# Editing a minibinder against a Nitrospinaceae PAS domain-containing protein

Target, from a PAS domain-containing protein of Nitrospinaceae: MIGPLIPNDTPKSPTPAIPTNASTNVIYADKDLNIQYMNPACEKTLKTLEQYLPVKVDEILGKSIDIFHQNPAHQRKILADHRNLPHQVITQLGPKKIYILVSVIYDNKQDYLGLRLSWSVVTEK

Starting binder, 65 residues: NEPEFESEEEAYAILKIMAHSLRKLARQIANGEGDRRELRRRYRRLRRNFRQALRQYRRMLRERQ

This is the structural model for those sequences.
Amino acid sequence: MIGPLIPNDTPKSPTPAIPTNASTNVIYADKDLNIQYMNPACEKTLKTLEQYLPVKVDEILGKSIDIFHQNPAHQRKILADHRNLPHQVITQLGPKKIYILVSVIYDNKQDYLGLRLSWSVVTEK
Amino acid sequence: NEPEFESEEEAYAILKIMAHSLRKLARQIANGEGDRRELRRRYRRLRRNFRQALRQYRRMLRERQ
């Protein structure tokens, strides 16, 4: 006699045996564009830019991707139409230009699940 | 055959999003928000998908070792 099961927890994080030469900063967001996962490279890079963020890095999970965009309403409009995806975005975070590639993610049965944001710092211009 | 995840990191991220979505649906159902029958159907489907994805992820971790 159990009501709807709520998955108590997420799976354990991958063990350290994962290759460490992955250079891409990656964020995964749900359908509401709230951040649910950042890879370790992303966390490390954002720590170096923390003074330019509207929140601290350890407060980012659960927040909207809007915290990274100067014009969030415009970006949400583009991202809402999946025909625009994958979509390239160049934006500014403090003194740094950020290149972002946004793509759609699906679950194991091809149901739409959210967005993947692969991003990097551009050191010129 | 079931689609395979492209990487362990992607599988983990997808599972975290699915779990979050399940918690959100469960809360909506408990609070009586929206169409209860539709919400329960979406919840059962996502829970099934989550369990299958979790088994696939656990298999990936075992085969690495």

The site comprises target strands bearing Y28, D30, Q36, Y37 and L113, together with nearby loops. Binder helix 1 lies against the strands, helix 2 reaches the target's D107–D111 loop, and both meet its proline-rich N-terminal segment. All structures and binding effects described here are predicted, not measured. The starting binder is the first working design.

1. The H20→M + K24→R + Q52→E variant is predicted to lose affinity. On helix 1, arginine preserves the salt bridge to target D32, but methionine cannot replace histidine's hydrogen bond to target D30. Position 52 still only grazes target N108, so the missing bond is a plausible cause.

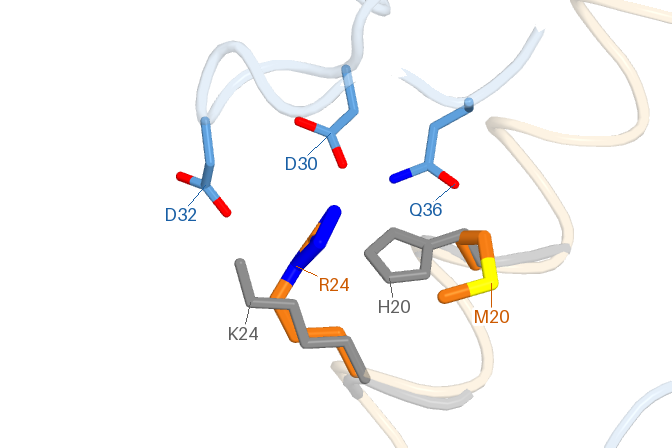
H20→M + K24→R beside target D30, D32 and Q36, with old side chains gray, new ones orange and target residues blue. In every panel, a dashed line is a polar contact in that particular model; the discussion ignores those that don't recur across predictions.

2. The next candidate is E10→D + Y12→F + I17→L, which is modeled to impair binding severely. These helix 1 positions originally meet target Y28, the P11–P14 loop and L113, respectively. Aspartate shortens the reach and phenylalanine removes a hydroxyl, but no reliable pose emerges to show which edit matters.

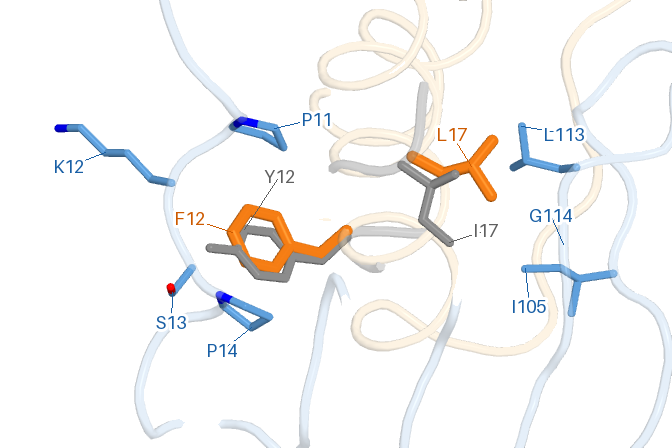
I17→L + Y12→F overlaid on the earlier pose, near target P11–P14, I105 and L113.

3. In the presence of Y12→Q + R40→L + R64→S, predicted binding is diminished. Binder Y12 rests against target P11–P14 and Y37 and hydrogen-bonds to S13; glutamine merely brushes Y37, and the binder shifts. Both arginines make only marginal contact, which points toward the lost ring.

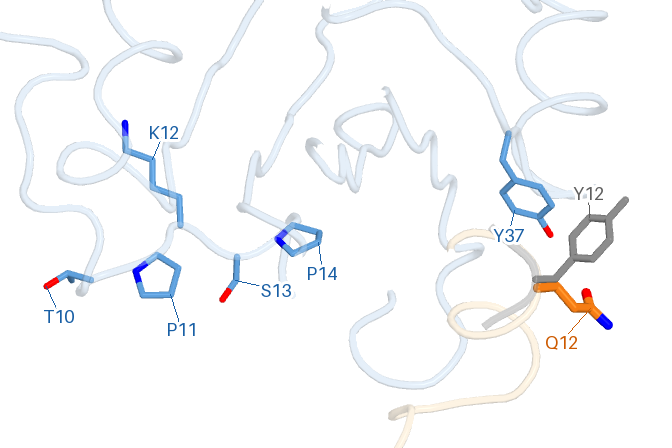
Y12→Q beside target T10–P14 and Y37.

4. Once A13→M + I29→L + F50→I is introduced, the binder is expected to bind far more loosely. Binder A13 sits against target Y28 and Y37, while I29 skims target P4 and F50 meets P7. Methionine may crowd the two tyrosines, although the variant cannot be placed with confidence.

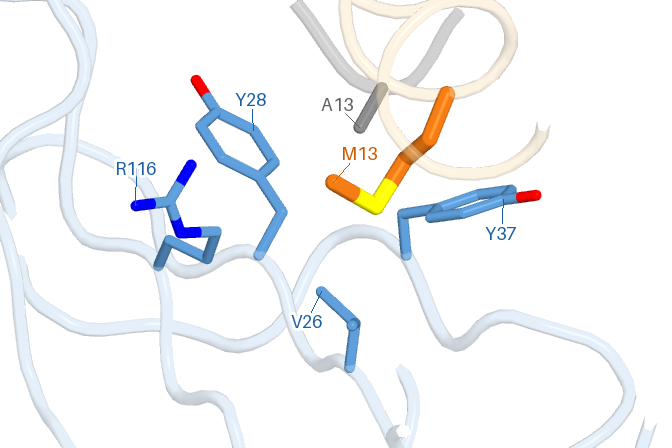
A13→M beside target V26, Y28, Y37 and R116.

5. Should K16→L + H20→R + Y43→M be adopted, the target is predicted to be held much more weakly. Binder K16 makes little contact, but H20 hydrogen-bonds to target D30, and Y43 to the backbone of target L5. Arginine changes the donor geometry and methionine has no hydroxyl. Without a dependable pose, either explanation remains tentative.

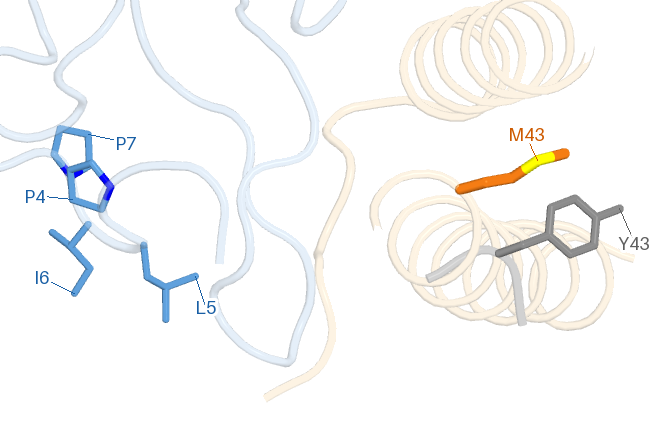
Y43→M beside target P4–P7.

6. Compared with the working design, the binder carrying A53→T shows essentially no change in computed affinity. Neither side chain at this helix 2 position steadily touches the target. Binder Y43 and F50 lose their contacts with target L5 and P7, suggesting that these contribute little. The edit is not kept.

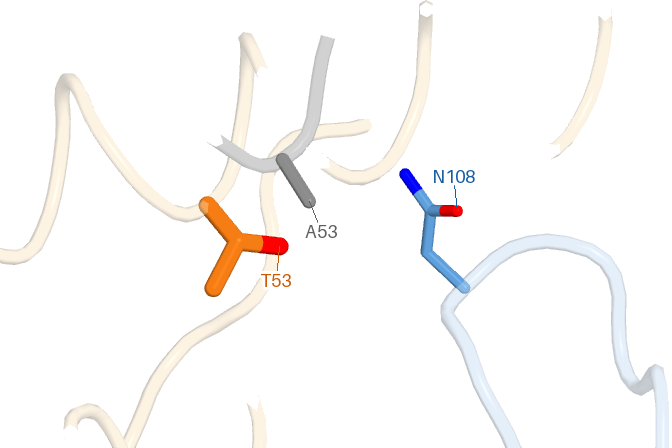
A53→T near target N108.

7. The I17→F + N49→A + Q52→R variant suffers a large loss of predicted affinity. Binder I17 nestles among target Y28, D30, Q36 and L113, where a phenyl ring may be too bulky. Alanine also removes the group that hydrogen-bonds to target D107, whereas binder Q52 has little contact to lose. The uncertain pose leaves these effects unresolved.

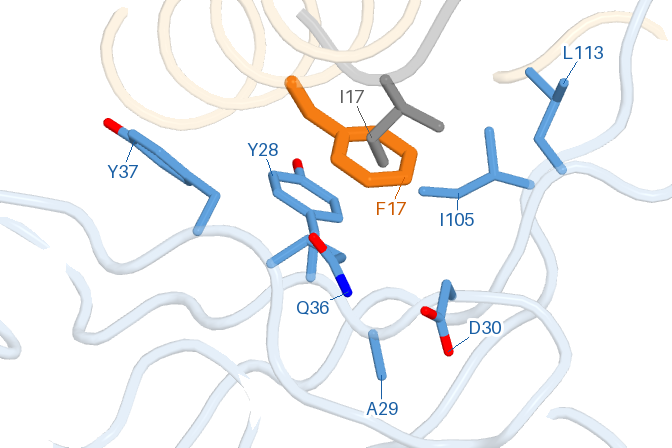
I17→F among target Y28, D30, Q36 and L113.

8. Modeled next is E9→D + E10→D + R64→E, and it appears to weaken binding greatly. Binder E9 hydrogen-bonds to target Y37 and E10 leans on target Y28, while R64 is peripheral. Aspartate keeps the charge but is one methylene shorter, so reach may be the problem; no trustworthy pose is available to confirm this.

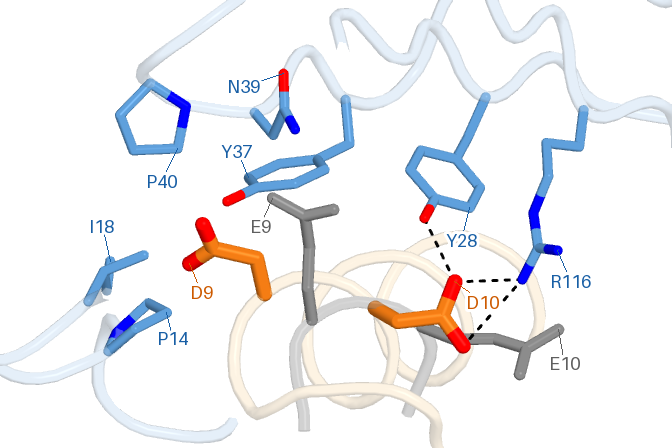
E9→D + E10→D near target Y28, Y37, N39 and R116.

9. With R23→I + A26→Y + Y57→H present, computed binding is sharply reduced. All three positions face the target's N-terminal segment: R23 contacts target I6, A26 grazes it, and Y57 lies against target P11. Added bulk at 26 or a smaller, more polar ring at 57 could spoil the fit, but the binder's placement is unresolved.

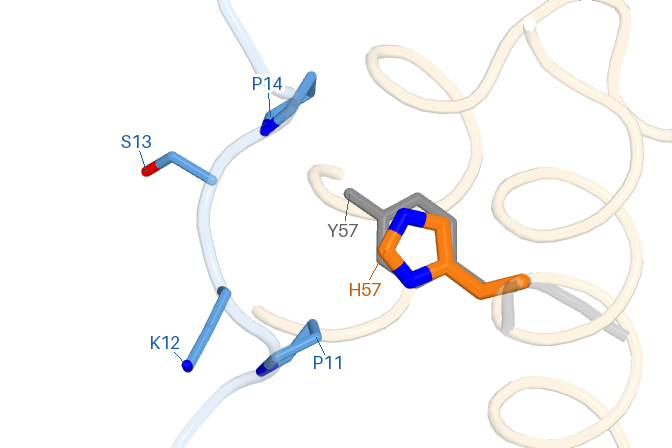
Y57→H overlaid on the earlier pose, beside target P11–P14.

10. Once E10→I is made, the binder is predicted to bind far more loosely. This edit alone leaves it without a credible pose. Glutamate lies along target Y28, and the shorter, β-branched, nonpolar isoleucine may be a poor substitute for a flexible chain with a polar tip.

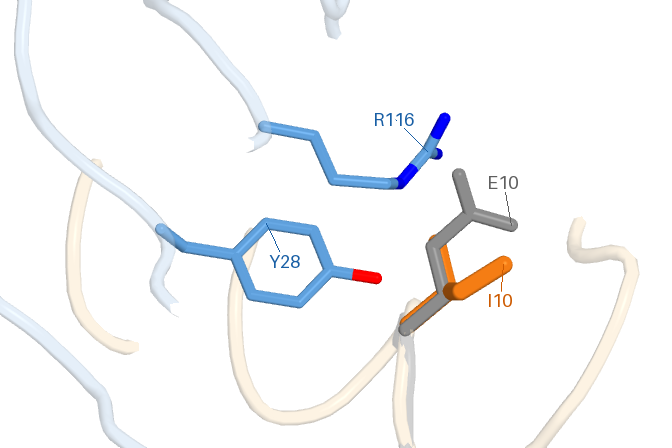
E10→I overlaid on the earlier pose, near target Y28 and R116.

11. Should R64→A be adopted, the target is expected to be held about equally tightly. At the end of helix 2, arginine only skims target T15 and A17, and alanine makes no lasting contact. The side chain seems dispensable, and the working design stays unchanged.

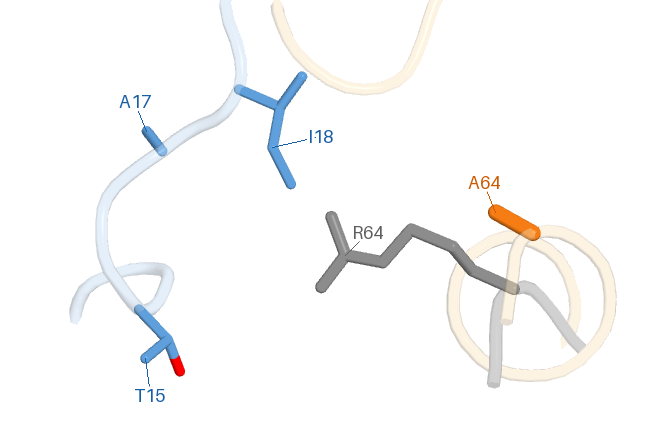
R64→A near target T15, A17 and I18.

12. Relative to the working design, the binder carrying E9→D shows a loss of predicted affinity. The hydrogen bond to target Y37 disappears, and contact with target Y37 and N39 becomes glancing. The binder also shifts, losing contacts with target L5 and P7. Because the charge is unchanged, side-chain length is the likely issue.

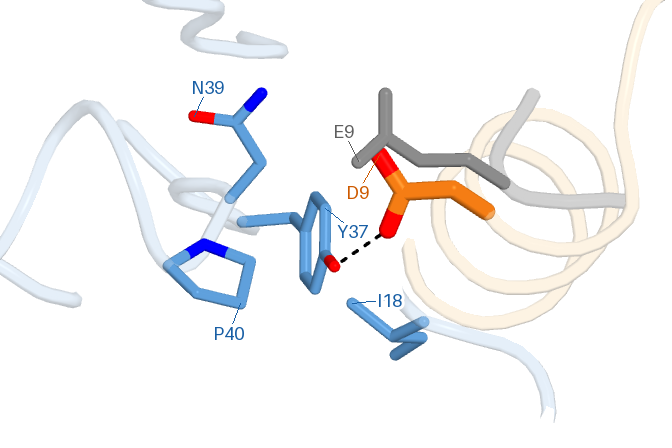
E9→D beside target I18, Y37, N39 and P40.

13. The F5→Q + F50→Y + R64→M variant gains predicted affinity. Position 50 trades packing against target P7 for light contact with target D9 and T10, while neither binder Q5 nor M64 steadily engages the target. The pose shifts, and binder E9 loses its hydrogen bond to target Y37. The contacts do not explain the gain, but all three edits enter the working design.

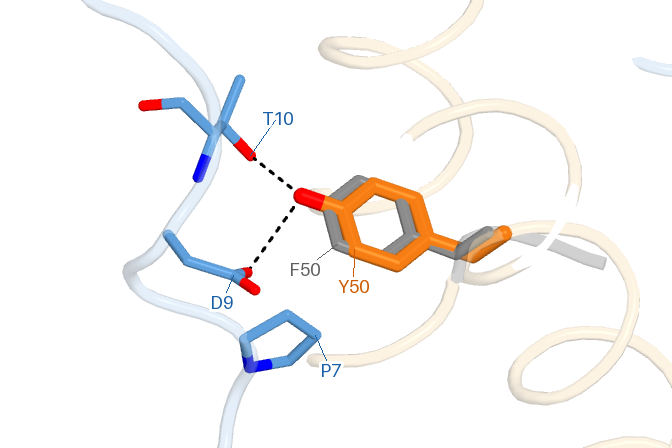
F50→Y near target P7, D9 and T10.

14. The candidate modeled here is E6→S + K24→A + Y50→F, and it appears to impair binding severely. No convincing pose is found. Binder E6 has no steady contact, and phenylalanine at 50 is tolerated in the starting binder. Suspicion therefore falls on removing the salt bridge from binder K24 to target D32, though that edit is not isolated.

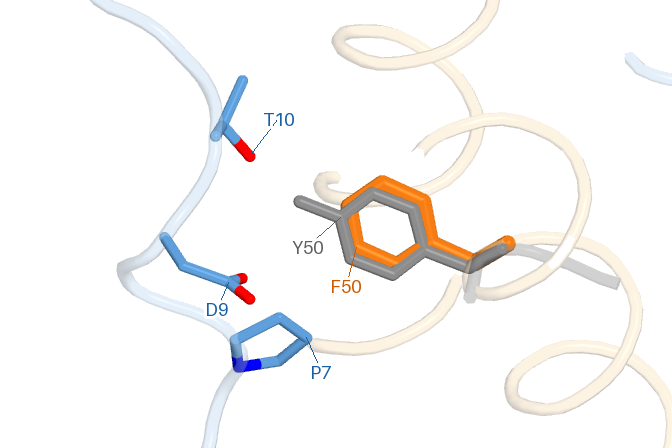
Y50→F overlaid on the earlier pose, near target P7, D9 and T10.

15. In the presence of E10→R, predicted binding is enhanced. Arginine keeps the packing against target Y28 despite approaching the like charge of target R116, and binder L22 gains contact with target I6. Taken with candidate 10, this suggests that a long, flexible, polar side chain matters more here than the sign of its charge. The edit is carried forward.

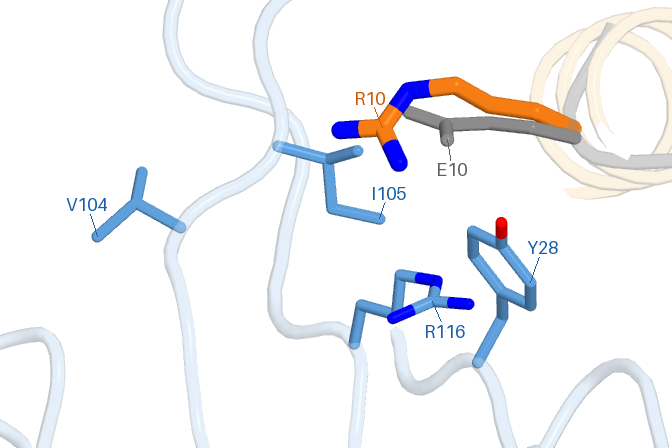
E10→R beside target Y28, I105 and R116.

16. Once I17→L + R36→A + N49→S is adopted, the binder is computed to bind more tightly. Leucine retains isoleucine's partners and adds target A29. Serine hydrogen-bonds to target N108, where asparagine bonded to D107, and alanine gives up only a faint touch on target M1. As the pose shifts, binder R45 packs against target K109 and binder R10 leaves target Y28. No single edit can be credited, and all three are kept. Leucine's presence here suggests that candidate 2 suffers from its other edits or its different background.

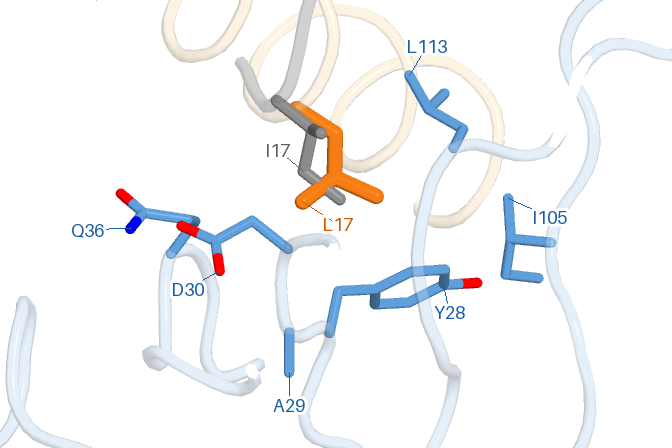
I17→L among target Y28, A29, D30, Q36 and L113.

The best design overall is candidate 16, which carries F5→Q + E10→R + I17→L + R36→A + N49→S + F50→Y + R64→M. Its interface is confidently modeled, and its predicted binding is far better than that of the starting binder.

Final binder: NEPEQESEERAYAILKLMAHSLRKLARQIANGEGDARELRRRYRRLRRSYRQALRQYRRMLREMQ

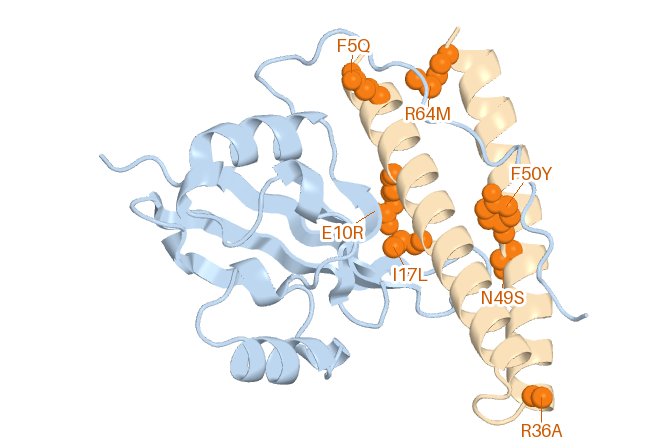
The final complex, with the target pale blue, the binder pale orange and side chains that differ from the start as orange spheres.

The predictions favor a binder whose helix 1 fits closely against the target strands: a small residue at 13 against target Y28 and Y37, an aliphatic one such as leucine at 17 against target Y28 and L113, and tyrosine at 12 against target S13 and Y37. Around this core they favor glutamate at 9 reaching target Y37 and N39, a long polar side chain at 10, histidine at 20 bonding to target D30, and a positive charge at 24 for target D32. On helix 2, the favored design pairs R45 with target D111 and offers S49 and Q52 as hydrogen-bond partners for target N108.

The clearest choices to avoid, each tested alone, are aspartate at binder position 9 and isoleucine at 10. Bulk at 13 or 17, loss of the ring at 12, and removal of the polar partners at 20 and 24 also look unfavorable, although that evidence comes only from combined edits.